The target is antitoxin YobK.

Target sequence: MNNRIVDMIKKYGEENDFYGRINEDDIKLVEHRLGMIFPESYRCFIRNYGSGGICGVEILGIENKDNPSVICGTQRYRKLGLETGCIVIEDLGEFIMCIDTNDRDKIIRWDRINKNKEYRYNDFYEYLIDTFQEAIDNWD

Starting minibinder: SKELYDKMKKALQRIVVENYKGIRHHRKLGDGAENKKAVKELEAEIDILKEIILATAKAEDADAQS

Folding the sequences together gives this model.
């Protein structure tokens, strides 16, 4: 896990911010159900934290075997026009943040209103650092 | 104004986050029927709140185009 992200979570994390650890076999089952392979950075986040975030950030992931939020979110927006190959990692209502497995696992922002895709970050850790830091800066 | 719409969306998102914390709380208490019911109610509230956030963003776009 990225050390800066771990430090942010230790300093600003609160009770019930994260689900908790997820075993590797359950992660593999979720990948199979989605028909997609998670980049290692996102897999590592799920393995250690499951789902959640700090300071109001909510990253989708795995909580239980029946209805993991990453499956529910990805399937929901695929039905609404999100291209196949995107993993939905955060639902902001207006904007949907995704890992684009069709383009080197880059992080894109999908606009629900105009259906536009915008490249934003090179990988999940870069996004998580930026979104956690922004949330921390605006928490107070 | 843009500032008002941003405040509304932020306030709604904070309520969404509290509902997620509630879901995690009940899941940690166990798989009993009361906890499963509470989780389902919180999930339904989150779905409604996210549709309100989208509606707010649509209203913002409509005002900006006028």
């Amino acid at each position: 896990m990225n050390n800066r992200i771990v430090d942010m979570i230790k300093k600003y994390g609160e009770e019930n911010d994260f689900y908790g650890r997820i075993n590797e076999d359950d992660i593999k089952l979720v990948e199979h159900r989605l028909g997609m392979i998670f980049p290692e950075s996102y897999r590592c986040f799920i393995r250690n934290y499951g789902s959640g975030g700090i300071c109001g950030v909510e990253i989708l992931g795995i909580e239980n075997k029946d209805n993991p939020s990453v499956i529910c979110g990805t399937q929901r927006y695929r039905k609404l026009g999100l291209e196949t190959g995107c993993i939905v990692i955060e639902d902001l209502g207006e904007f949907i943040m995704c890992i684009d497995t069709n383009d080197r696992d880059k992080i894109i922002r999908w606009d629900r209103i105009n259906k536009n895709k915008e490249y934003r970050y090179n990988d999940f850790y870069e996004y998580l650092i930026d979104t956690f830091q922004e949330a921390i800066d605006n928490w107070d | 104004s843009k500032e008002l719409y941003d405040k509304m969306k932020k306030a709604l998102q904070r309520i969404v986050v509290e509902n997620y914390k509630g879901i995690r709380h009940h899941r940690k208490l166990g798989d009993g029927a009361e906890n499963k019911k509470a989780v389902k109610e919180l999930e339904a509230e989150i779905d409604i709140l996210k549709e309100i956030i989208l509606a707010t963003a649509k209203a913002e776009d409509a005002d900006a185009q006028s």

All structures and changes in binding described here are predictions, not measurements.

Q: What happens to binding if the binder takes K to Y at position 9 and A to R at position 57?

A: Predicted binding decreases. On helix 1, Y9 loses the lysine's salt bridge to target E94 and only grazes target L92. On helix 2, R57 gains bridges to target E94 and D111. These may not repay the loss, though the pairing hides each mutation's share.

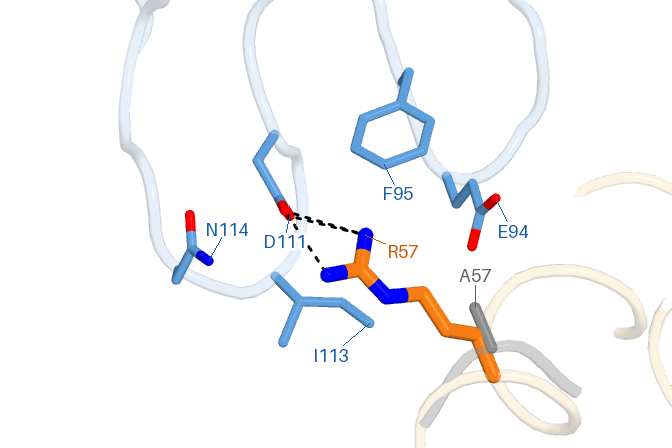
A to R at position 57, with the old side chain gray, the new one orange, and target residues including E94, D111 and I113 blue. Only one of the repeated predictions is pictured each time, with dashes for its possible hydrogen bonds; the discussion ignores those that don't recur across predictions.

Q: Is binding impaired by K to N at position 21?

A: No, it is predicted to be roughly preserved. This helix 1 lysine's salt bridges to target E14 and D17 disappear, suggesting they contribute little. The starting design remains the parent.

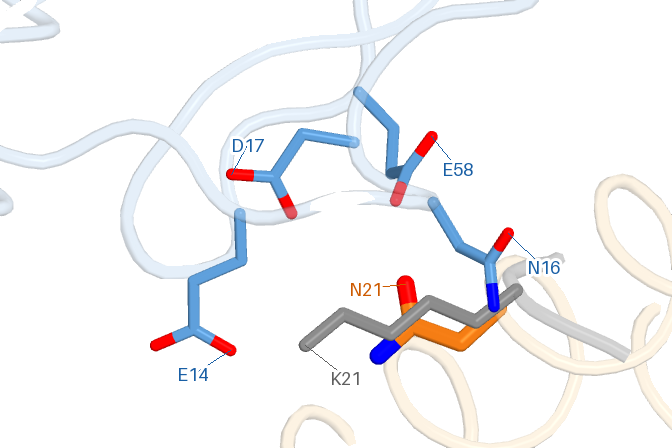
K to N at position 21, with target E14, N16, D17 and E58.

Q: Is K to N at position 50 worth making?

A: Probably, yes: a gain in binding is predicted, and this variant becomes the parent. On helix 2, a salt bridge to target D91 gives way to a hydrogen bond, plus packing against target G93. A short, neutral side chain may be easier to bury here.

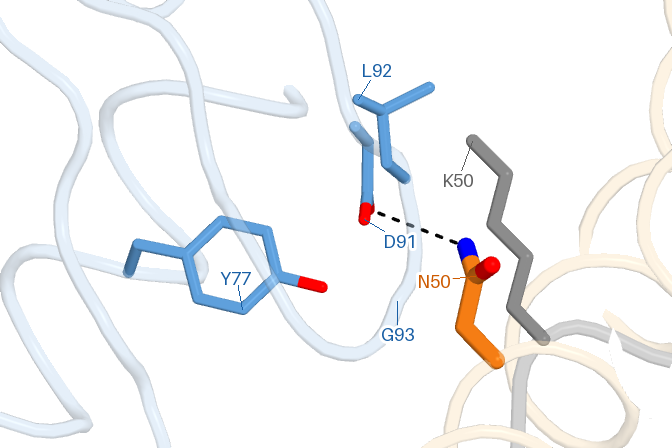
K to N at position 50, with target D91 and G93.

Q: Would you expect R to L at position 24 to destabilise the complex?

A: Yes, the complex is predicted to be less stable. Leucine on helix 1 still rests against target F18 and Y19, but cannot reproduce arginine's salt bridge to target E58 or its hydrogen bonds to the target backbone at N16 and D17. Packing alone seems insufficient.

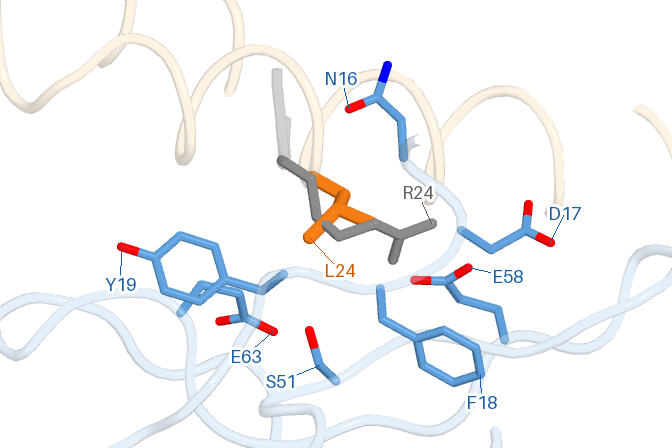
R to L at position 24, with target F18, Y19 and E58.

Q: Could N to K at position 50 with T to I at position 56 give a tighter hold?

A: No, the modelled hold is looser. K50 recovers its bridge to target D91 but leaves target G93, while position 56 makes no lasting contact either way. Lysine is the likelier cause, since it reverses the earlier gain.

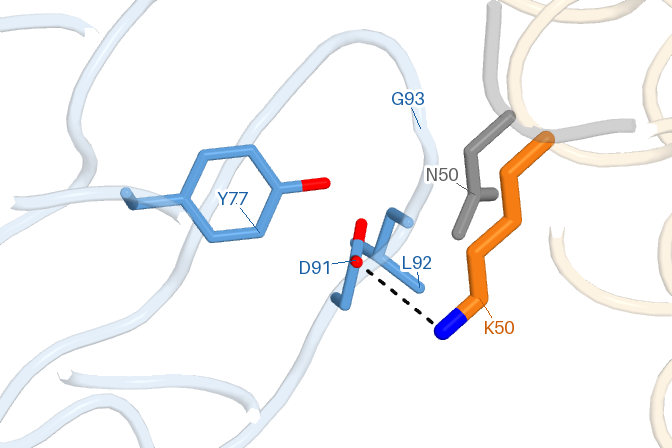
N to K at position 50, with target D91 and G93.

Q: How would you rate Y to Q at position 20 with I to L at position 53?

A: Harmful to predicted binding. Q20 on helix 1 still meets target E58 but loses target L60, and L53 on helix 2 only brushes target G93, where isoleucine sits snugly. Either loss of packing could be responsible.

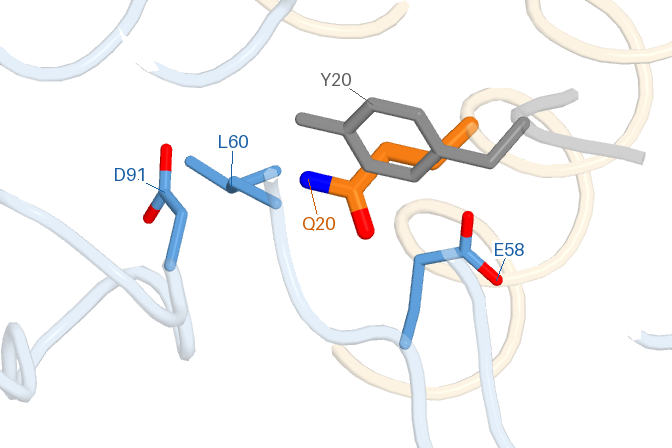
Y to Q at position 20, with target E58 and L60.

Q: What happens to binding with E to N at position 43?

A: Predicted binding stays about the same, and the parent is kept. This helix 2 residue loses its hydrogen bond to target N67, which appears dispensable.

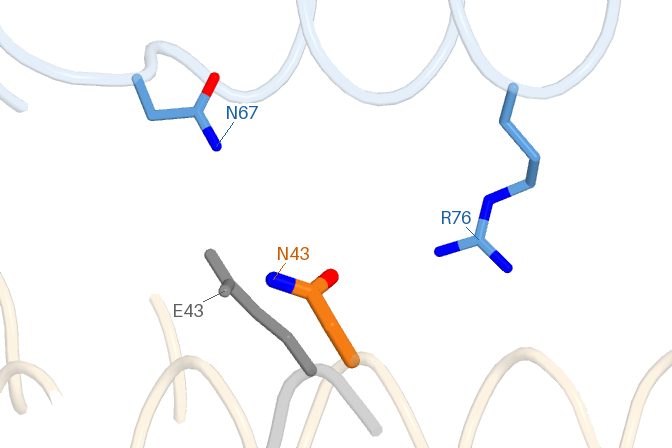
E to N at position 43, with target N67 and R76.

Q: Is binding impaired by R to Q at position 27?

A: Not at all; it is predicted to be enhanced, and Q27 is carried forward. Glutamine on helix 1 lies against target E63 and N64, giving up arginine's salt bridge to E63 and hydrogen bond to the target backbone at N67. Perhaps those bonds do not repay the cost of immobilising a long, charged side chain.

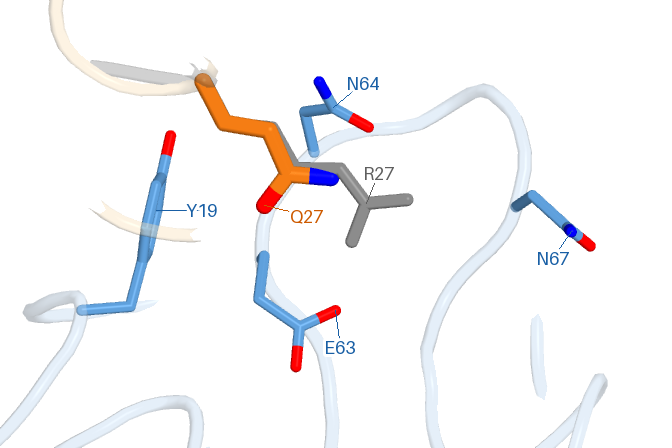
R to Q at position 27, with target E63, N64 and N67.

Q: Is K to Y at position 9 with Y to H at position 20 worth making?

A: Probably not; binding is predicted to fall sharply. Y9 forfeits the bridge to target E94, the smaller H20 ring misses target L60, and binder N50 loses its contacts with target D91 and G93. Neither mutation can be blamed alone.

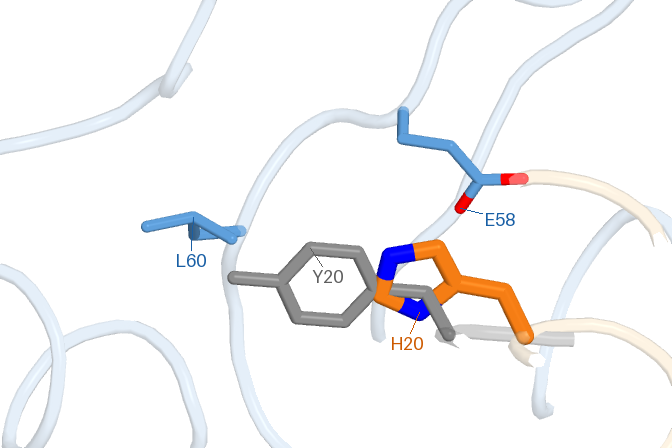
Y to H at position 20, with target E58 and L60.

Q: Would you expect K to F at position 9 to destabilise the complex?

A: Yes, computed stability drops. Phenylalanine packs against target L92 but cannot pair with the charge of target E94, and a new hydrogen bond from binder Y5 to E94 apparently fails to compensate. This single mutation supports a need for positive charge here, consistent with both Y9 variants.

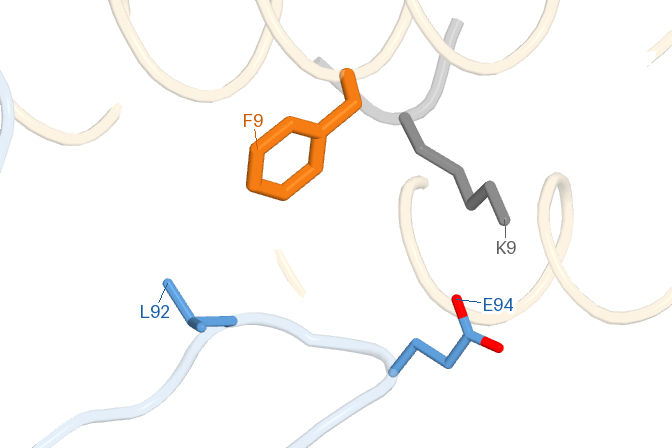
K to F at position 9, with target L92 and E94.

Q: Could R to K at position 24 give a tighter hold?

A: Yes, a tighter hold is predicted, making this the parent. Lysine keeps the bridge to target E58 and the packing with target F18 and Y19. It loses a backbone hydrogen bond to target D17 but settles against that residue and target S51, suggesting that a slimmer cation fits better.

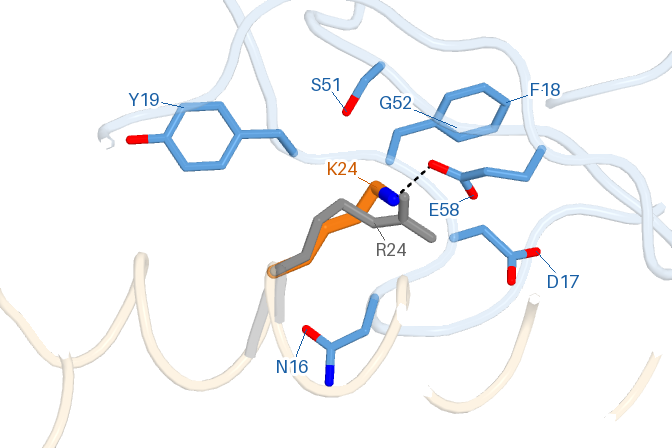
R to K at position 24, with target D17, F18, Y19, S51 and E58.

Q: How would you rate K to L at position 24?

A: Very harmful to predicted binding. Leucine touches target F18, Y19 and E63 but loses target D17, S51 and the E58 salt bridge. Both leucine variants point to the importance of that charge pair.

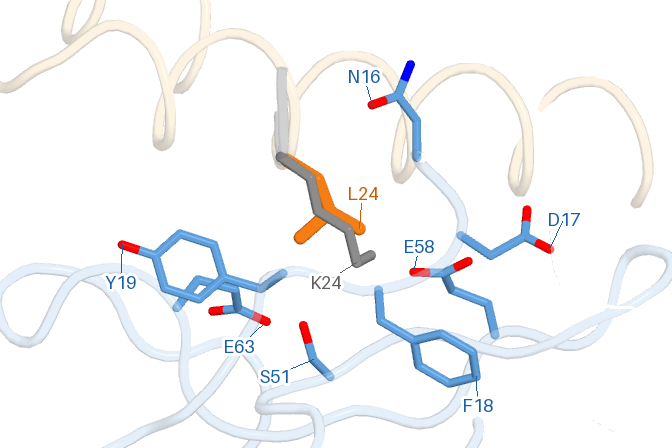
K to L at position 24, with target F18, Y19, E58 and E63.

Q: What happens to binding with K to M at position 58?

A: Predicted binding decreases. Both side chains lean on target I113 from helix 2, so the local contacts do not explain the drop.

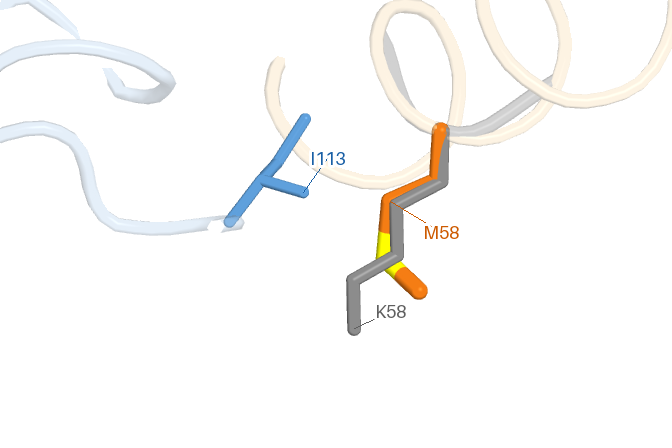
K to M at position 58, with target I113.

Q: Is binding impaired by H to F at position 25 with V to I at position 39?

A: Yes, it is predicted to be severely impaired. Before and after, position 25 on helix 1 only skims target N16, and position 39 on helix 2 has no persistent target contact. These contacts leave the loss unexplained.

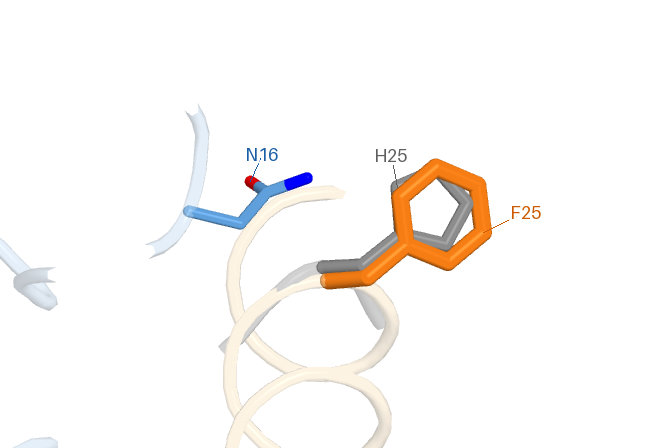
H to F at position 25, with target N16.

Q: Is H to F at position 25 worth making alone?

A: Probably not; predicted binding again falls steeply, so this mutation suffices without I39. Its marginal contact with target N16 is unchanged. Binder K21 and K24 lose some packing, but they keep it in the double variant, so the cause remains unclear.

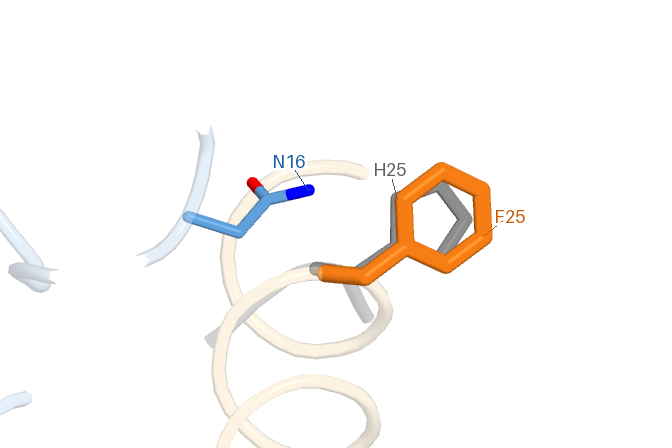
H to F at position 25, beside target N16.

Q: Would you expect Q to Y at position 27 to destabilise the complex?

A: No, modelled stability stays similar, and the parent keeps Q27. Tyrosine retains target E63 and N64 and adds target Y19, while binder Q13 loses a backbone hydrogen bond to target L92. The site seems to accept neutral side chains of different sizes.

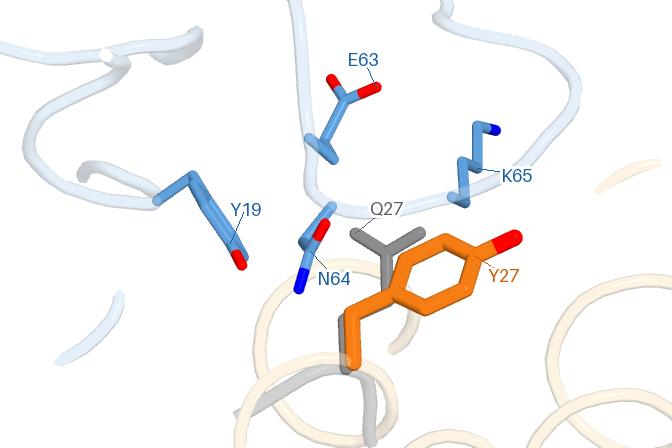
Q to Y at position 27, with target Y19, E63 and N64.

Q: Could N to K at position 50 alone give a tighter hold?

A: No, a much looser hold is predicted. Lysine makes a salt bridge and a backbone hydrogen bond with target D91, yet binder Q13, Y20 and K24 lose contact with target L92, L60 and S51, respectively. Accommodating it may cost more than its bonds return.

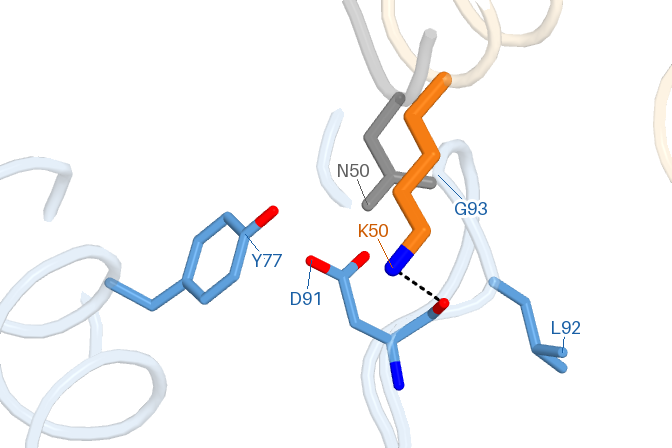
N to K at position 50, with target Y77, D91, L92 and G93.

Q: How would you rate H to Y at position 26 with N to L at position 50?

A: Beneficial to predicted binding, and both are kept. L50 packs against target D91, giving up asparagine's hydrogen bond and its contact with target G93. Position 26 on helix 1 has no stable target contact with either residue. The result fits a preference for an uncharged position 50, though Y26 could contribute indirectly.

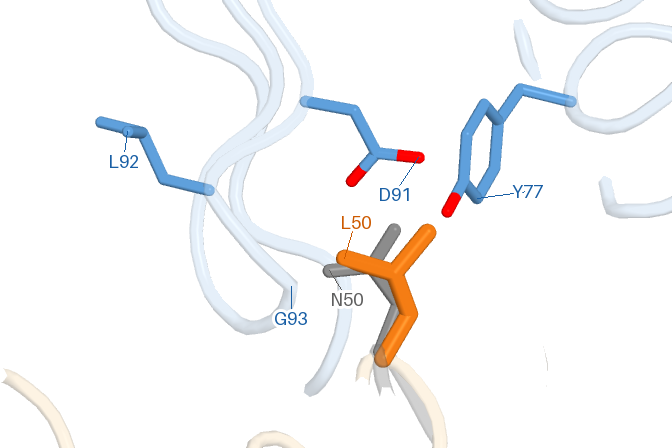
N to L at position 50, with target Y77, D91, L92 and G93.

This last variant is the best overall: SKELYDKMKKALQRIVVENYKGIKHYQKLGDGAENKKAVKELEAEIDILLEIILATAKAEDADAQS

It differs from the start by R to K at position 24, H to Y at position 26, R to Q at position 27 and K to L at position 50. Its predicted binding is far better, and its interface is modelled with confidence.

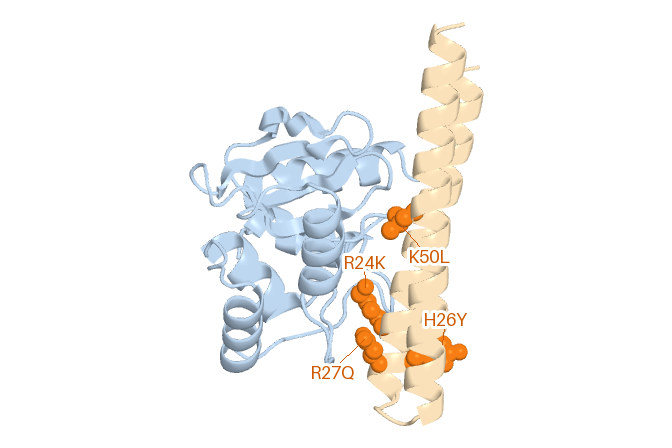
The final complex, with the target pale blue, the binder pale orange and side chains that differ from the start as orange spheres.

On binder helix 1, the predictions favor lysine at position 9 for target E94, and lysine at position 24 to pair with target E58 while lying against target F18 and Y19. They also favor neutral glutamine or tyrosine over arginine at position 27. Binder Y20, spanning target E58 and L60, looks worth keeping, though it is only changed alongside other mutations.

On helix 2, they favor an uncharged position 50 against target D91: asparagine, or leucine accompanied by binder Y26. The modelled interface also has binder E51 bridging to target R76 and R112, I53 against target G93, and L54 and K58 against target I113.

The substitutions to avoid are aromatics at position 9, leucine at 24, phenylalanine at 25, lysine at 50 and methionine at 58. Judge each salt bridge in its setting: those from binder positions 9 and 24 appear to support predicted binding, while those from 21, 27 and 50 can go at little cost or even with a gain.